Designing a minibinder against a Kitasatospora NIPSNAP family protein

How can a small helical binder match a surface where aromatic rings sit among acidic and basic side chains? That is the problem at this site on a NIPSNAP family protein from Kitasatospora: covering oily surface is favorable, but nearby charges need water or a partner.

Target sequence: MITCVVEYVIDPAQIEAFERFGRRWMELVNRHGGTHHGYFLPAEGASDKALALFSFPSLAAYEQYRTLFGKDPDFIEADHIRDDSGCVLRYERTFMRPLLPDPSP

Starting binder: SFIEELRELAEESERRGFVLNEAKEKLRKLFKKYGIDPKAVDKIVEFKLKDERKAKDAEELRRKFEELLRSLAGELGSSETAEILYDLFFSQGP

Predicted complex (target, then binder):
């Protein structure tokens, strides 16, 4: 299992667009072989930082999902939310090995 | 070479991610280094902002984008260069 961690610098004035962007991408990741763990937004102390985490069974599974970028109309529409609003000022992806707690019986 | 450095830039974008303005600035520097008019990058950015939605689907978008690249510079007309630039601007993801 591999986890993609995306660190965002966002425009706080465009937070509603960023929320729409995040909701759409959670849906697309979940539909296309991934598991989205959520978007994490500024809460206290006014900040321009956000975080998203989602996982795939392997890098190969991630690469299959990625083949839809720039091709599938739903993926293109989802990218347009970011592009049209300017809600993301910078972002950085890091691929990590998850170390998660054991699920309770 | 230009294509090797362009490929490296695209690989970096795939891992780290670039917003439009980052891609613009990095490509302008690369174009200048290899003697390609950096204003060609400005035309590519303009195409993304103004013309992307005019295409009915991704296939038409790719075709129009390739036509633009050939009109801007001979170095940009190759199939490999067009594919890399297309991915850089239209295949970004979350």
């Amino acid at each position: 299992m591999i986890t993609c961690v995306v660190e965002y610098v966002i425009d706080p004035a465009q937070i509603e667009a960023f929320e729409r962007f995040g909701r759409r991408w959670m849906e697309l990741v979940n539909r296309h072989g991934g598991t989205h763990h959520g978007y994490f937004l500024p809460a206290e102390g006014a900040s321009d930082k956000a975080l998203a985490l989602f996982s795939f069974p392997s890098l190969a599974a991630y690469e299959q999902y990625r083949t839809l970028f720039g091709k599938d109309p739903d993926f293109i529409e989802a990218d347009h939310i970011r592009d049209d609003s300017g809600c993301v000022l910078r972002y950085e992806r890091t691929f990590m090995r998850p170390l998660l707690p054991d699920p309770s019986p | 070479s230009f294509i090797e450095e362009l490929r490296e830039l695209a690989e970096e974008s795939e891992r780290r991610g670039f917003v439009l303005n980052e891609a613009k600035e990095k490509l302008r520097k690369l174009f200048k280094k290899y003697g390609i008019d950096p204003k060609a990058v400005d035309k590519i950015v303009e195409f993304k902002l103004k013309d992307e939605r005019k295409a009915k689907d991704a296939e038409e978008l790719r075709r129009k984008f390739e036509e633009l690249l050939r009109s801007l510079a001979g170095e940009l007309g190759s199939s490999e260069t067009a594919e890399i630039l297309y991915d850089l601007f239209f295949s970004q993801g979350p």

All structures and outcomes here come from computation, not from experiment. Each step mutates the template, meaning the best design so far, and is compared with it. Residues belong to the binder unless marked as the target's.

1. What do E14->R, E22->S and S91->I do? E14 in helix 1 forms a salt bridge with target R66, E22 grazes target R90, and loop residue S91 rests on target F69 and hydrogen-bonds to its backbone. Result: Computed binding goes down, and the template stays. The mutant cannot be placed reliably on the target, so contacts cannot explain the loss.

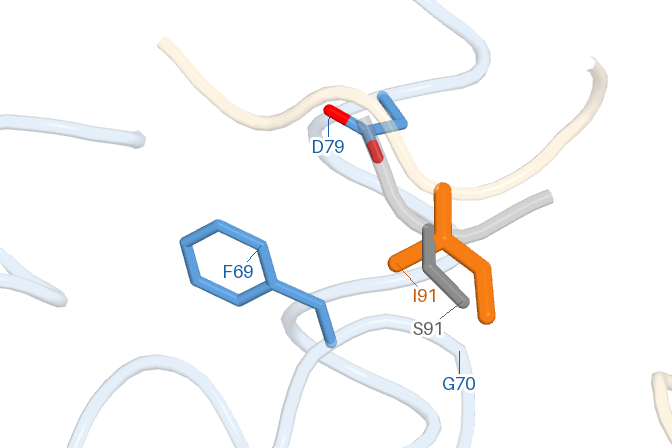
S91->I beside target F69, G70 and D79, with the old side chain gray, the new one orange and target residues blue. In every panel, a dashed line is a polar contact in that particular model; the text follows the consensus of the predictions, so the two can differ.

2. What about E14->F alone, replacing the acid paired with target R66? Result: Computed binding goes up, and this design becomes the template. F14 lies against target Y62, R66, F69 and R93, while its backbone hydrogen-bonds to target Y91 and R93. A ring can cover both aromatic and arginine side chains, which probably outweighs the lost salt bridge.

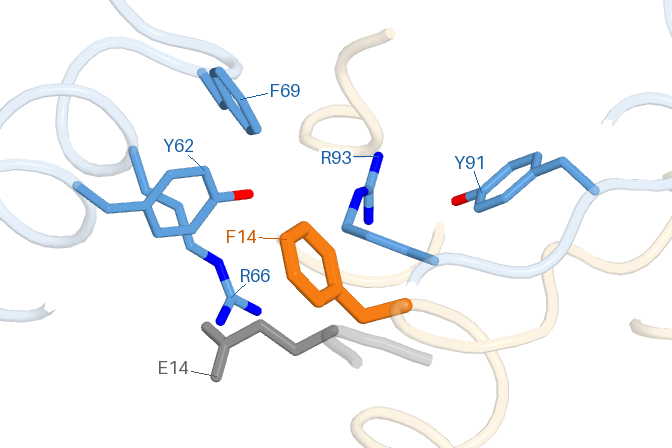
E14->F among target Y62, R66, F69 and R93.

3. How do V19->T, V45->A and E52->A fare? Loop residue V19 touches target L89. In helix 3, V45 has no steady partner, and E52 hydrogen-bonds to target H80 close to target D83. Result: All three join the template as computed binding rises. T19 meets target V88 and Y91, A52 only brushes target H80, and L20 gains contact with target D83. Relieving repulsion between acids may help, though no mutation is tested alone.

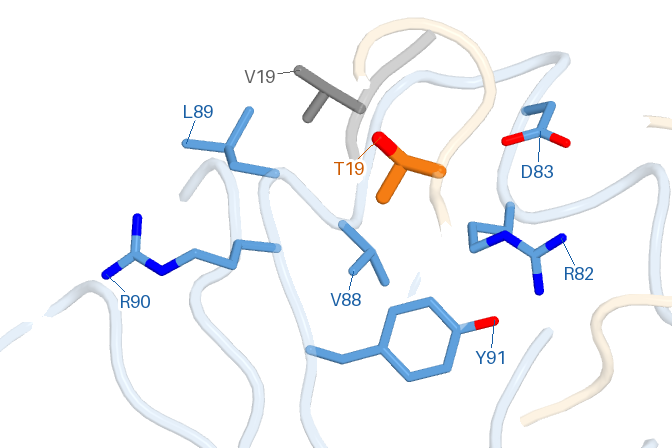
V19->T near target V88, L89 and Y91.

4. What happens with T19->F, where threonine lies against target V88 and Y91? Result: Computed binding falls, so T19 stays. F19 touches target V88 and L89, and L20 loses target D83. The bulky ring may displace the loop.

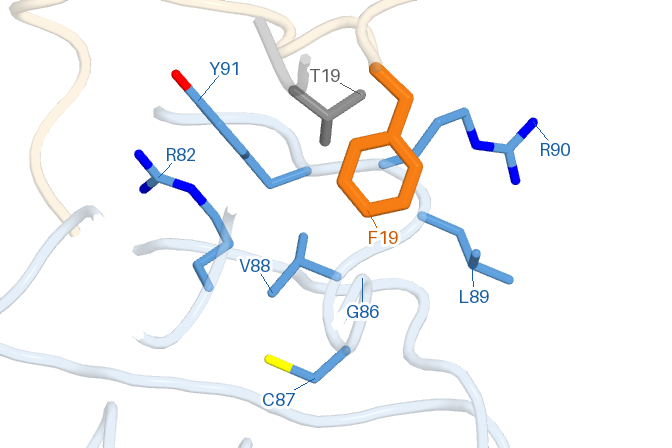
T19->F near target V88, L89 and Y91.

5. What follows from the reversions F14->E, T19->V and A52->E? F14 rests on target R66, T19 touches target V88 and Y91, and A52 grazes target H80. Result: Computed binding drops sharply, and the template is kept. E52 regains its hydrogen bond to target H80, but E14 meets target R66 without a salt bridge, and L20 leaves target D83. This supports the earlier mutations as a group.

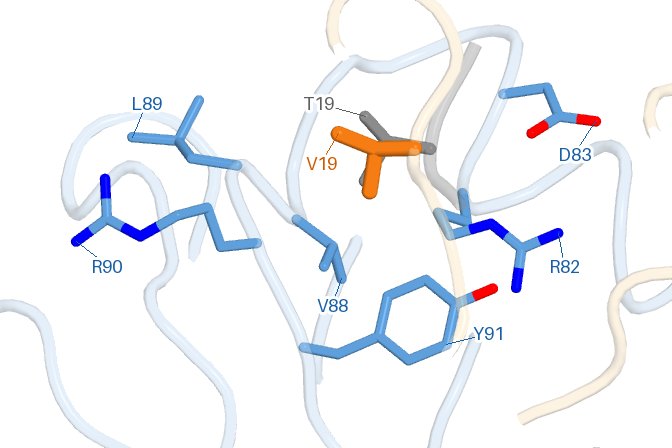
T19->V beside target V88, L89 and Y91.

6. How does G17->Q affect a loop position that only skims target Y91 and R93? Result: G17 stays, because computed binding goes far down. Q17 hydrogen-bonds to the backbone of target Y91, but T19 loses target V88 and Y91. The loop may need glycine's small size or flexibility.

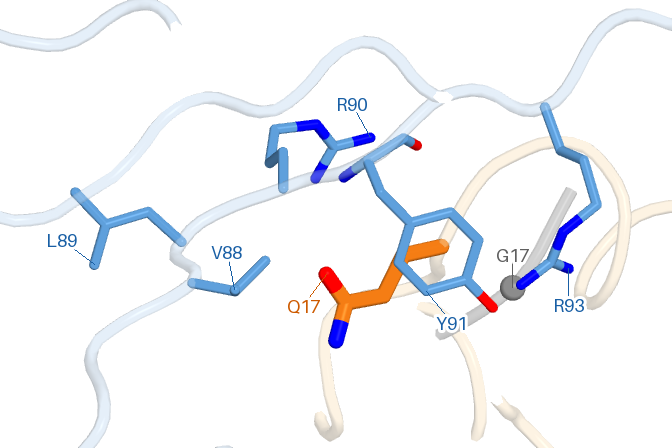
G17->Q with target V88, Y91 and R93.

7. What do R53->A, L61->Y and Y86->K change? R53 pairs with target D84, L61 in helix 4 touches target I76, and Y86 in helix 5 hydrogen-bonds to the backbone of target G70. Result: A large fall in computed binding leaves the template as it is. A53 and K86 make only glancing contact, and Y61 has no steady partner. Losing supports on separate helices probably adds up.

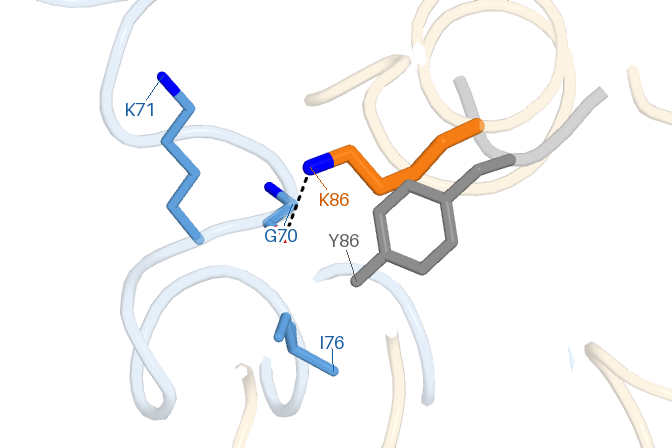
Y86->K near target G70, K71 and I76.

8. What comes of F14->R, N21->Q and K39->E? F14 lies on target R66, while N21 and K39 lack steady target contacts. Result: Computed binding holds about level, and none is adopted. R14 merely brushes target R66 and R93, and the others remain unengaged. The contacts do not explain this tolerance, but a ring at position 14 appears dispensable here.

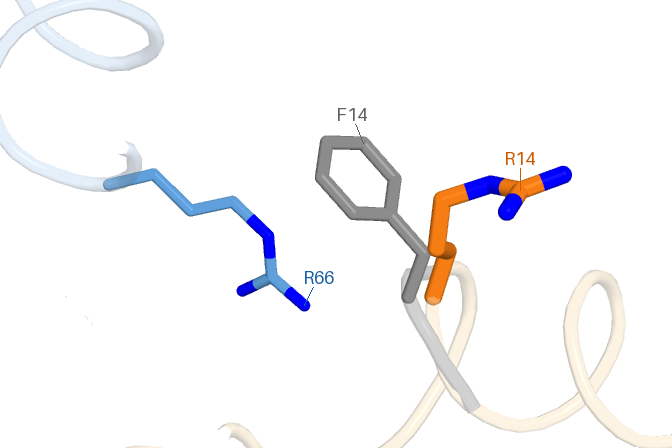
F14->R beside target R66.

9. How do R16->E, G17->I and L49->I fare? R16 lies against target E92, G17 skims target Y91 and R93, and L49 grazes target D83 and D84. Result: Computed binding goes down steeply, and the set is dropped. E16 and I17 hardly reach the target, I49 has no steady contact, and T19 loses target Y91. Replacing glycine may again disturb the loop, and an acid near target E92 could add repulsion.

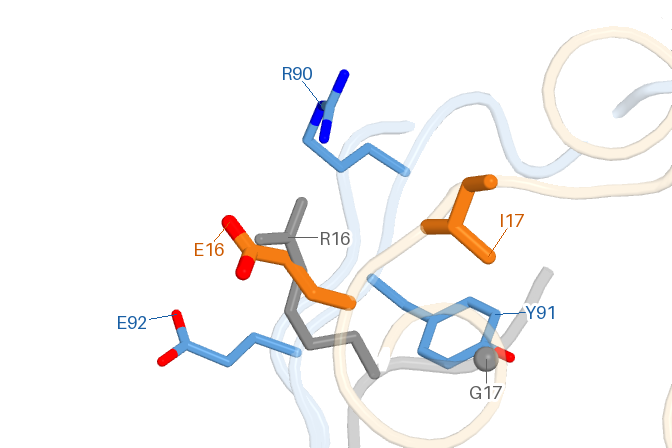
R16->E and G17->I near target R90, Y91 and E92, with the old binder overlaid on the new pose.

10. What about E22->D, L49->I and P94->N? E22 and L49 touch the target lightly, while terminal P94 nestles against target F21, W25 and F69. Result: The template stands, as computed binding declines. D22 gains a salt bridge to target R90, and N94 touches target W25 and F54 and hydrogen-bonds to target Y65. Proline's nonpolar ring may suit this aromatic pocket better than an amide, although T19 also loses contacts.

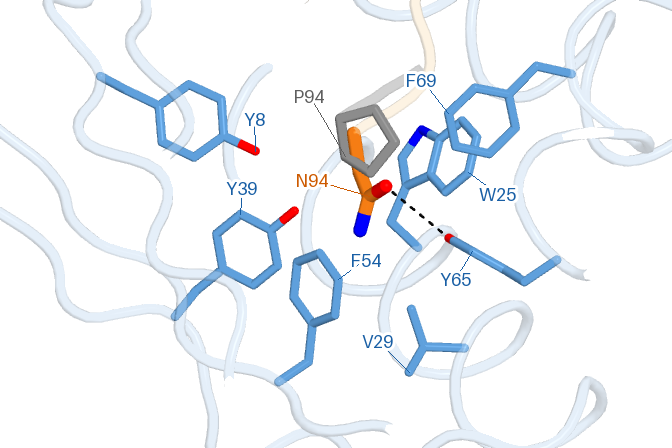
P94->N among target W25, F54, Y65 and F69.

11. What do R53->G and S91->A do? R53 forms a salt bridge with target D84, and S91 hydrogen-bonds to the backbone of target F69. Result: Computed binding is essentially unchanged, and the template stays. Both polar links disappear, while A91 still rests on target F69. Neither link seems essential.

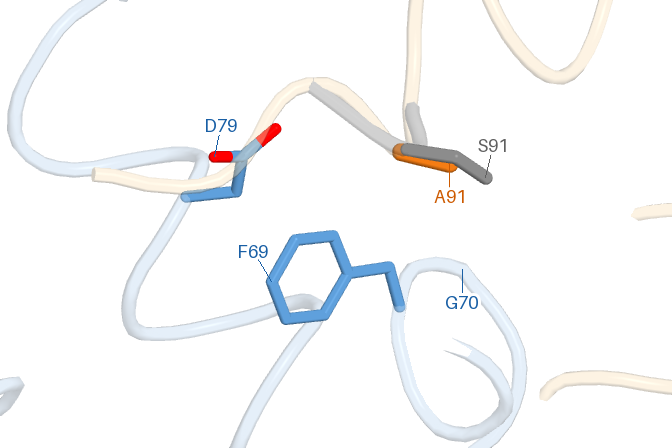
S91->A beside target F69, G70 and D79.

12. What if S91->A comes with S13->G and D57->S? S91 contacts target F69, the S13 backbone hydrogen-bonds to target R93, and D57 has no steady partner. Result: Computed binding goes up, and all three are carried forward. G13 keeps the backbone bond, A91 stays on target F69, and R16 gains a hydrogen bond to the backbone of target Y91. Glycine may let the end of helix 1 adjust, but its share is not isolated.

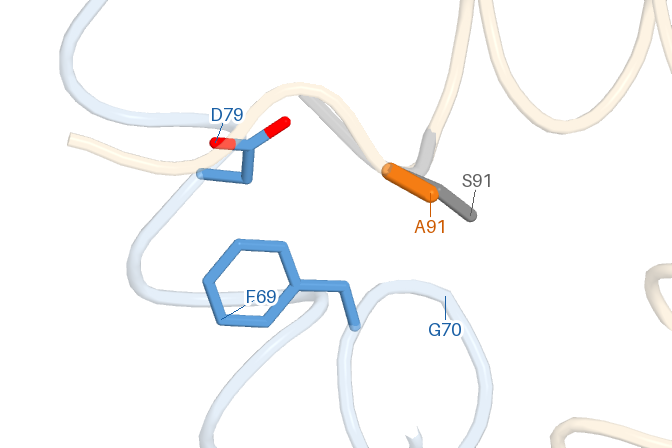
S91->A with target F69, G70 and D79.

13. How do T19->W and K48->N fare? T19 touches target V88 and Y91, while K48 in helix 3 pairs with target D83 near target R82. Result: Computed binding falls a long way, and neither is kept. W19 lies on target R90 instead, N48 has no steady contact, and G13, R16 and L20 lose hydrogen bonds. As in step 4, a large ring may shift the loop.

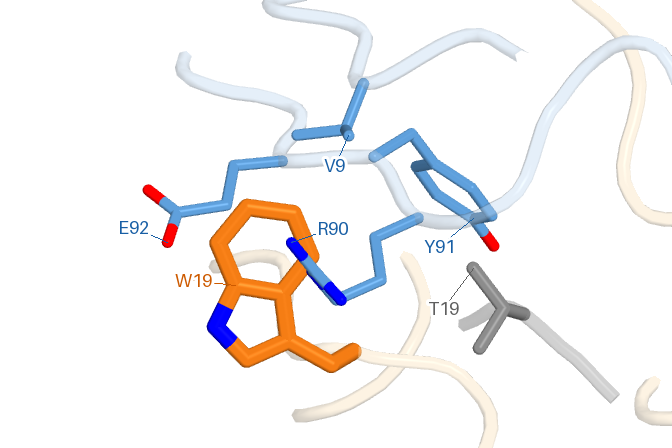
T19->W near target R90, Y91 and E92, with the old binder overlaid on the new pose.

14. What follows from E22->R, A58->L and Y86->W? The old residues touch target R90, K71 and G70, respectively. Result: Computed binding goes down, leaving the template in place. L58 reaches target K71 and I76, and W86 keeps target G70, but R22 disengages and G13 and R16 lose hydrogen bonds. Repulsion between R22 and target R90 is one possible cause.

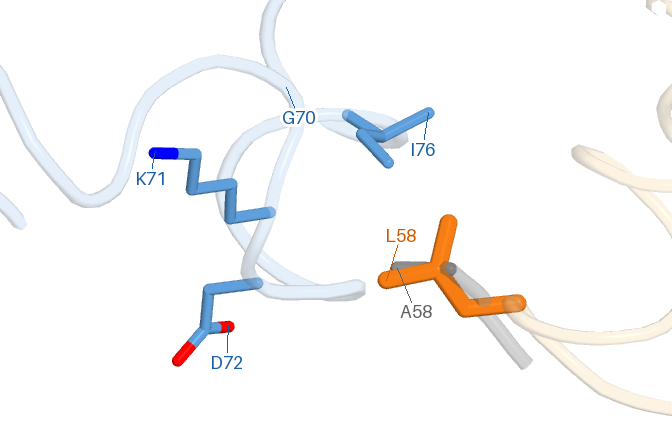
A58->L near target K71 and I76.

15. What if A58->L is paired with K48->Q? A58 in helix 4 touches target K71, and K48 forms a salt bridge with target D83 close to the positive target R82. Result: Both enter the template, with computed binding going up. Q48 hydrogen-bonds to target D83, L49 settles against that same residue, and L58 stays on target K71. A neutral amide plausibly keeps a polar link without the repulsion, though leucine may also contribute.

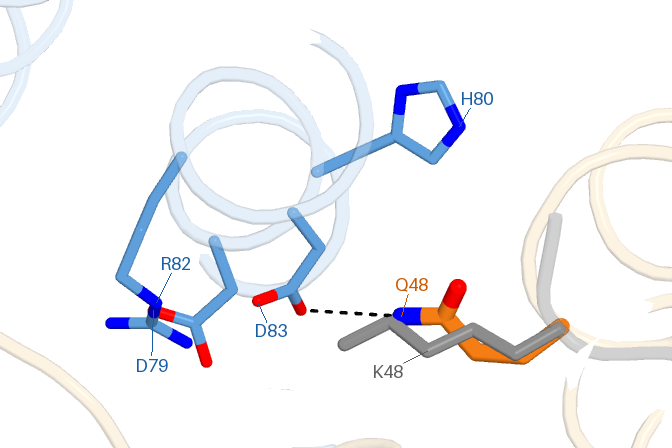
K48->Q among target D79, H80, R82 and D83.

16. What do Q92->T, G93->D and P94->V do to the tail? Its backbone hydrogen-bonds to target D79, R82, Y91 and R93, and P94 rests on target W25 and F69. Result: Computed binding plunges, so the old tail stays. No reliable bound arrangement emerges, leaving new contacts unknown. The tail may depend on the backbone shapes that glycine and proline allow.

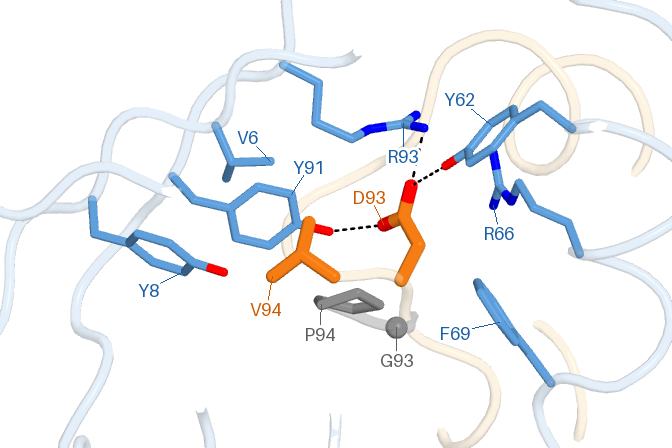
P94->V and G93->D with target F69, Y91 and R93.

17. How do R15->Q, F18->Y and L61->M fare? R15 grazes target R93, F18 skims target R82 and Y91, and L61 brushes target I76. Result: Computed binding goes far down, and the template is retained. Q15 gains a backbone hydrogen bond to target R93, Y18 hardly touches target L89, and M61 has no steady partner. G13, F14 and R16 lose existing hydrogen bonds, suggesting that this segment shifts.

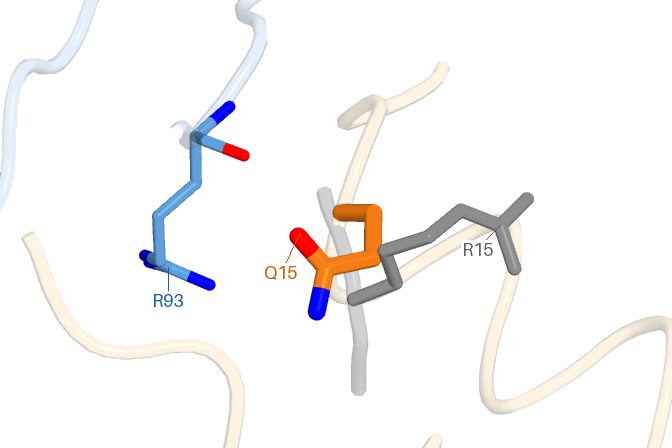
R15->Q beside target R93.

The best design is the template from step 15, with computed binding far above the start and a confidently predicted interface. It carries S13->G, E14->F, V19->T, V45->A, K48->Q, E52->A, D57->S, A58->L and S91->A.

Final binder: SFIEELRELAEEGFRRGFTLNEAKEKLRKLFKKYGIDPKAVDKIAEFQLKDARKAKSLEELRRKFEELLRSLAGELGSSETAEILYDLFFAQGP

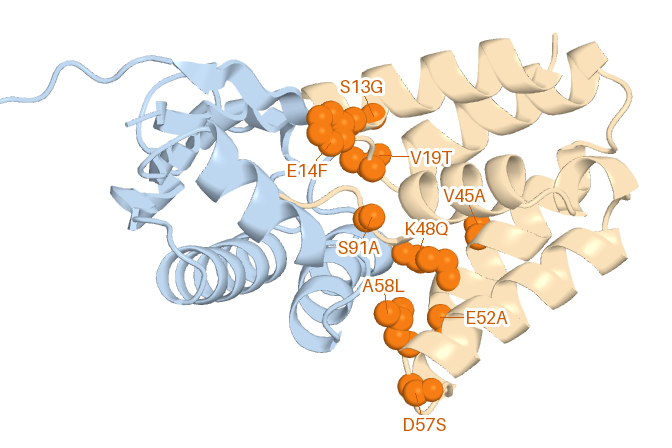
The final complex, with the target pale blue, the binder pale orange and side chains that differ from the start as orange spheres.

What does this target want? The predictions favor hydrogen bonds from G13, F14 and R16 to the target strand bearing Y91 and R93, followed by a loop with glycine at 17 and a compact threonine at 19. Beside target R66, phenylalanine at 14 is preferred to glutamate, though arginine is tolerated in one combination. Along the target helix bearing H80 and D83, the favored designs have a neutral amide at 48, a small residue at 52, and L20 and L49 in contact. They also keep Y86 on target G70, serine or alanine at 91, and a glycine-proline tail reaching target W25 and F69.

The predictions argue against large rings at 19 and replacing G17. Less certainly, since those mutations come in groups, they disfavor an acid at 16, arginine at 22, lysine at 86 and a rewritten tail. A new salt bridge or hydrogen bond does not ensure better predicted binding when existing contacts are lost along the way.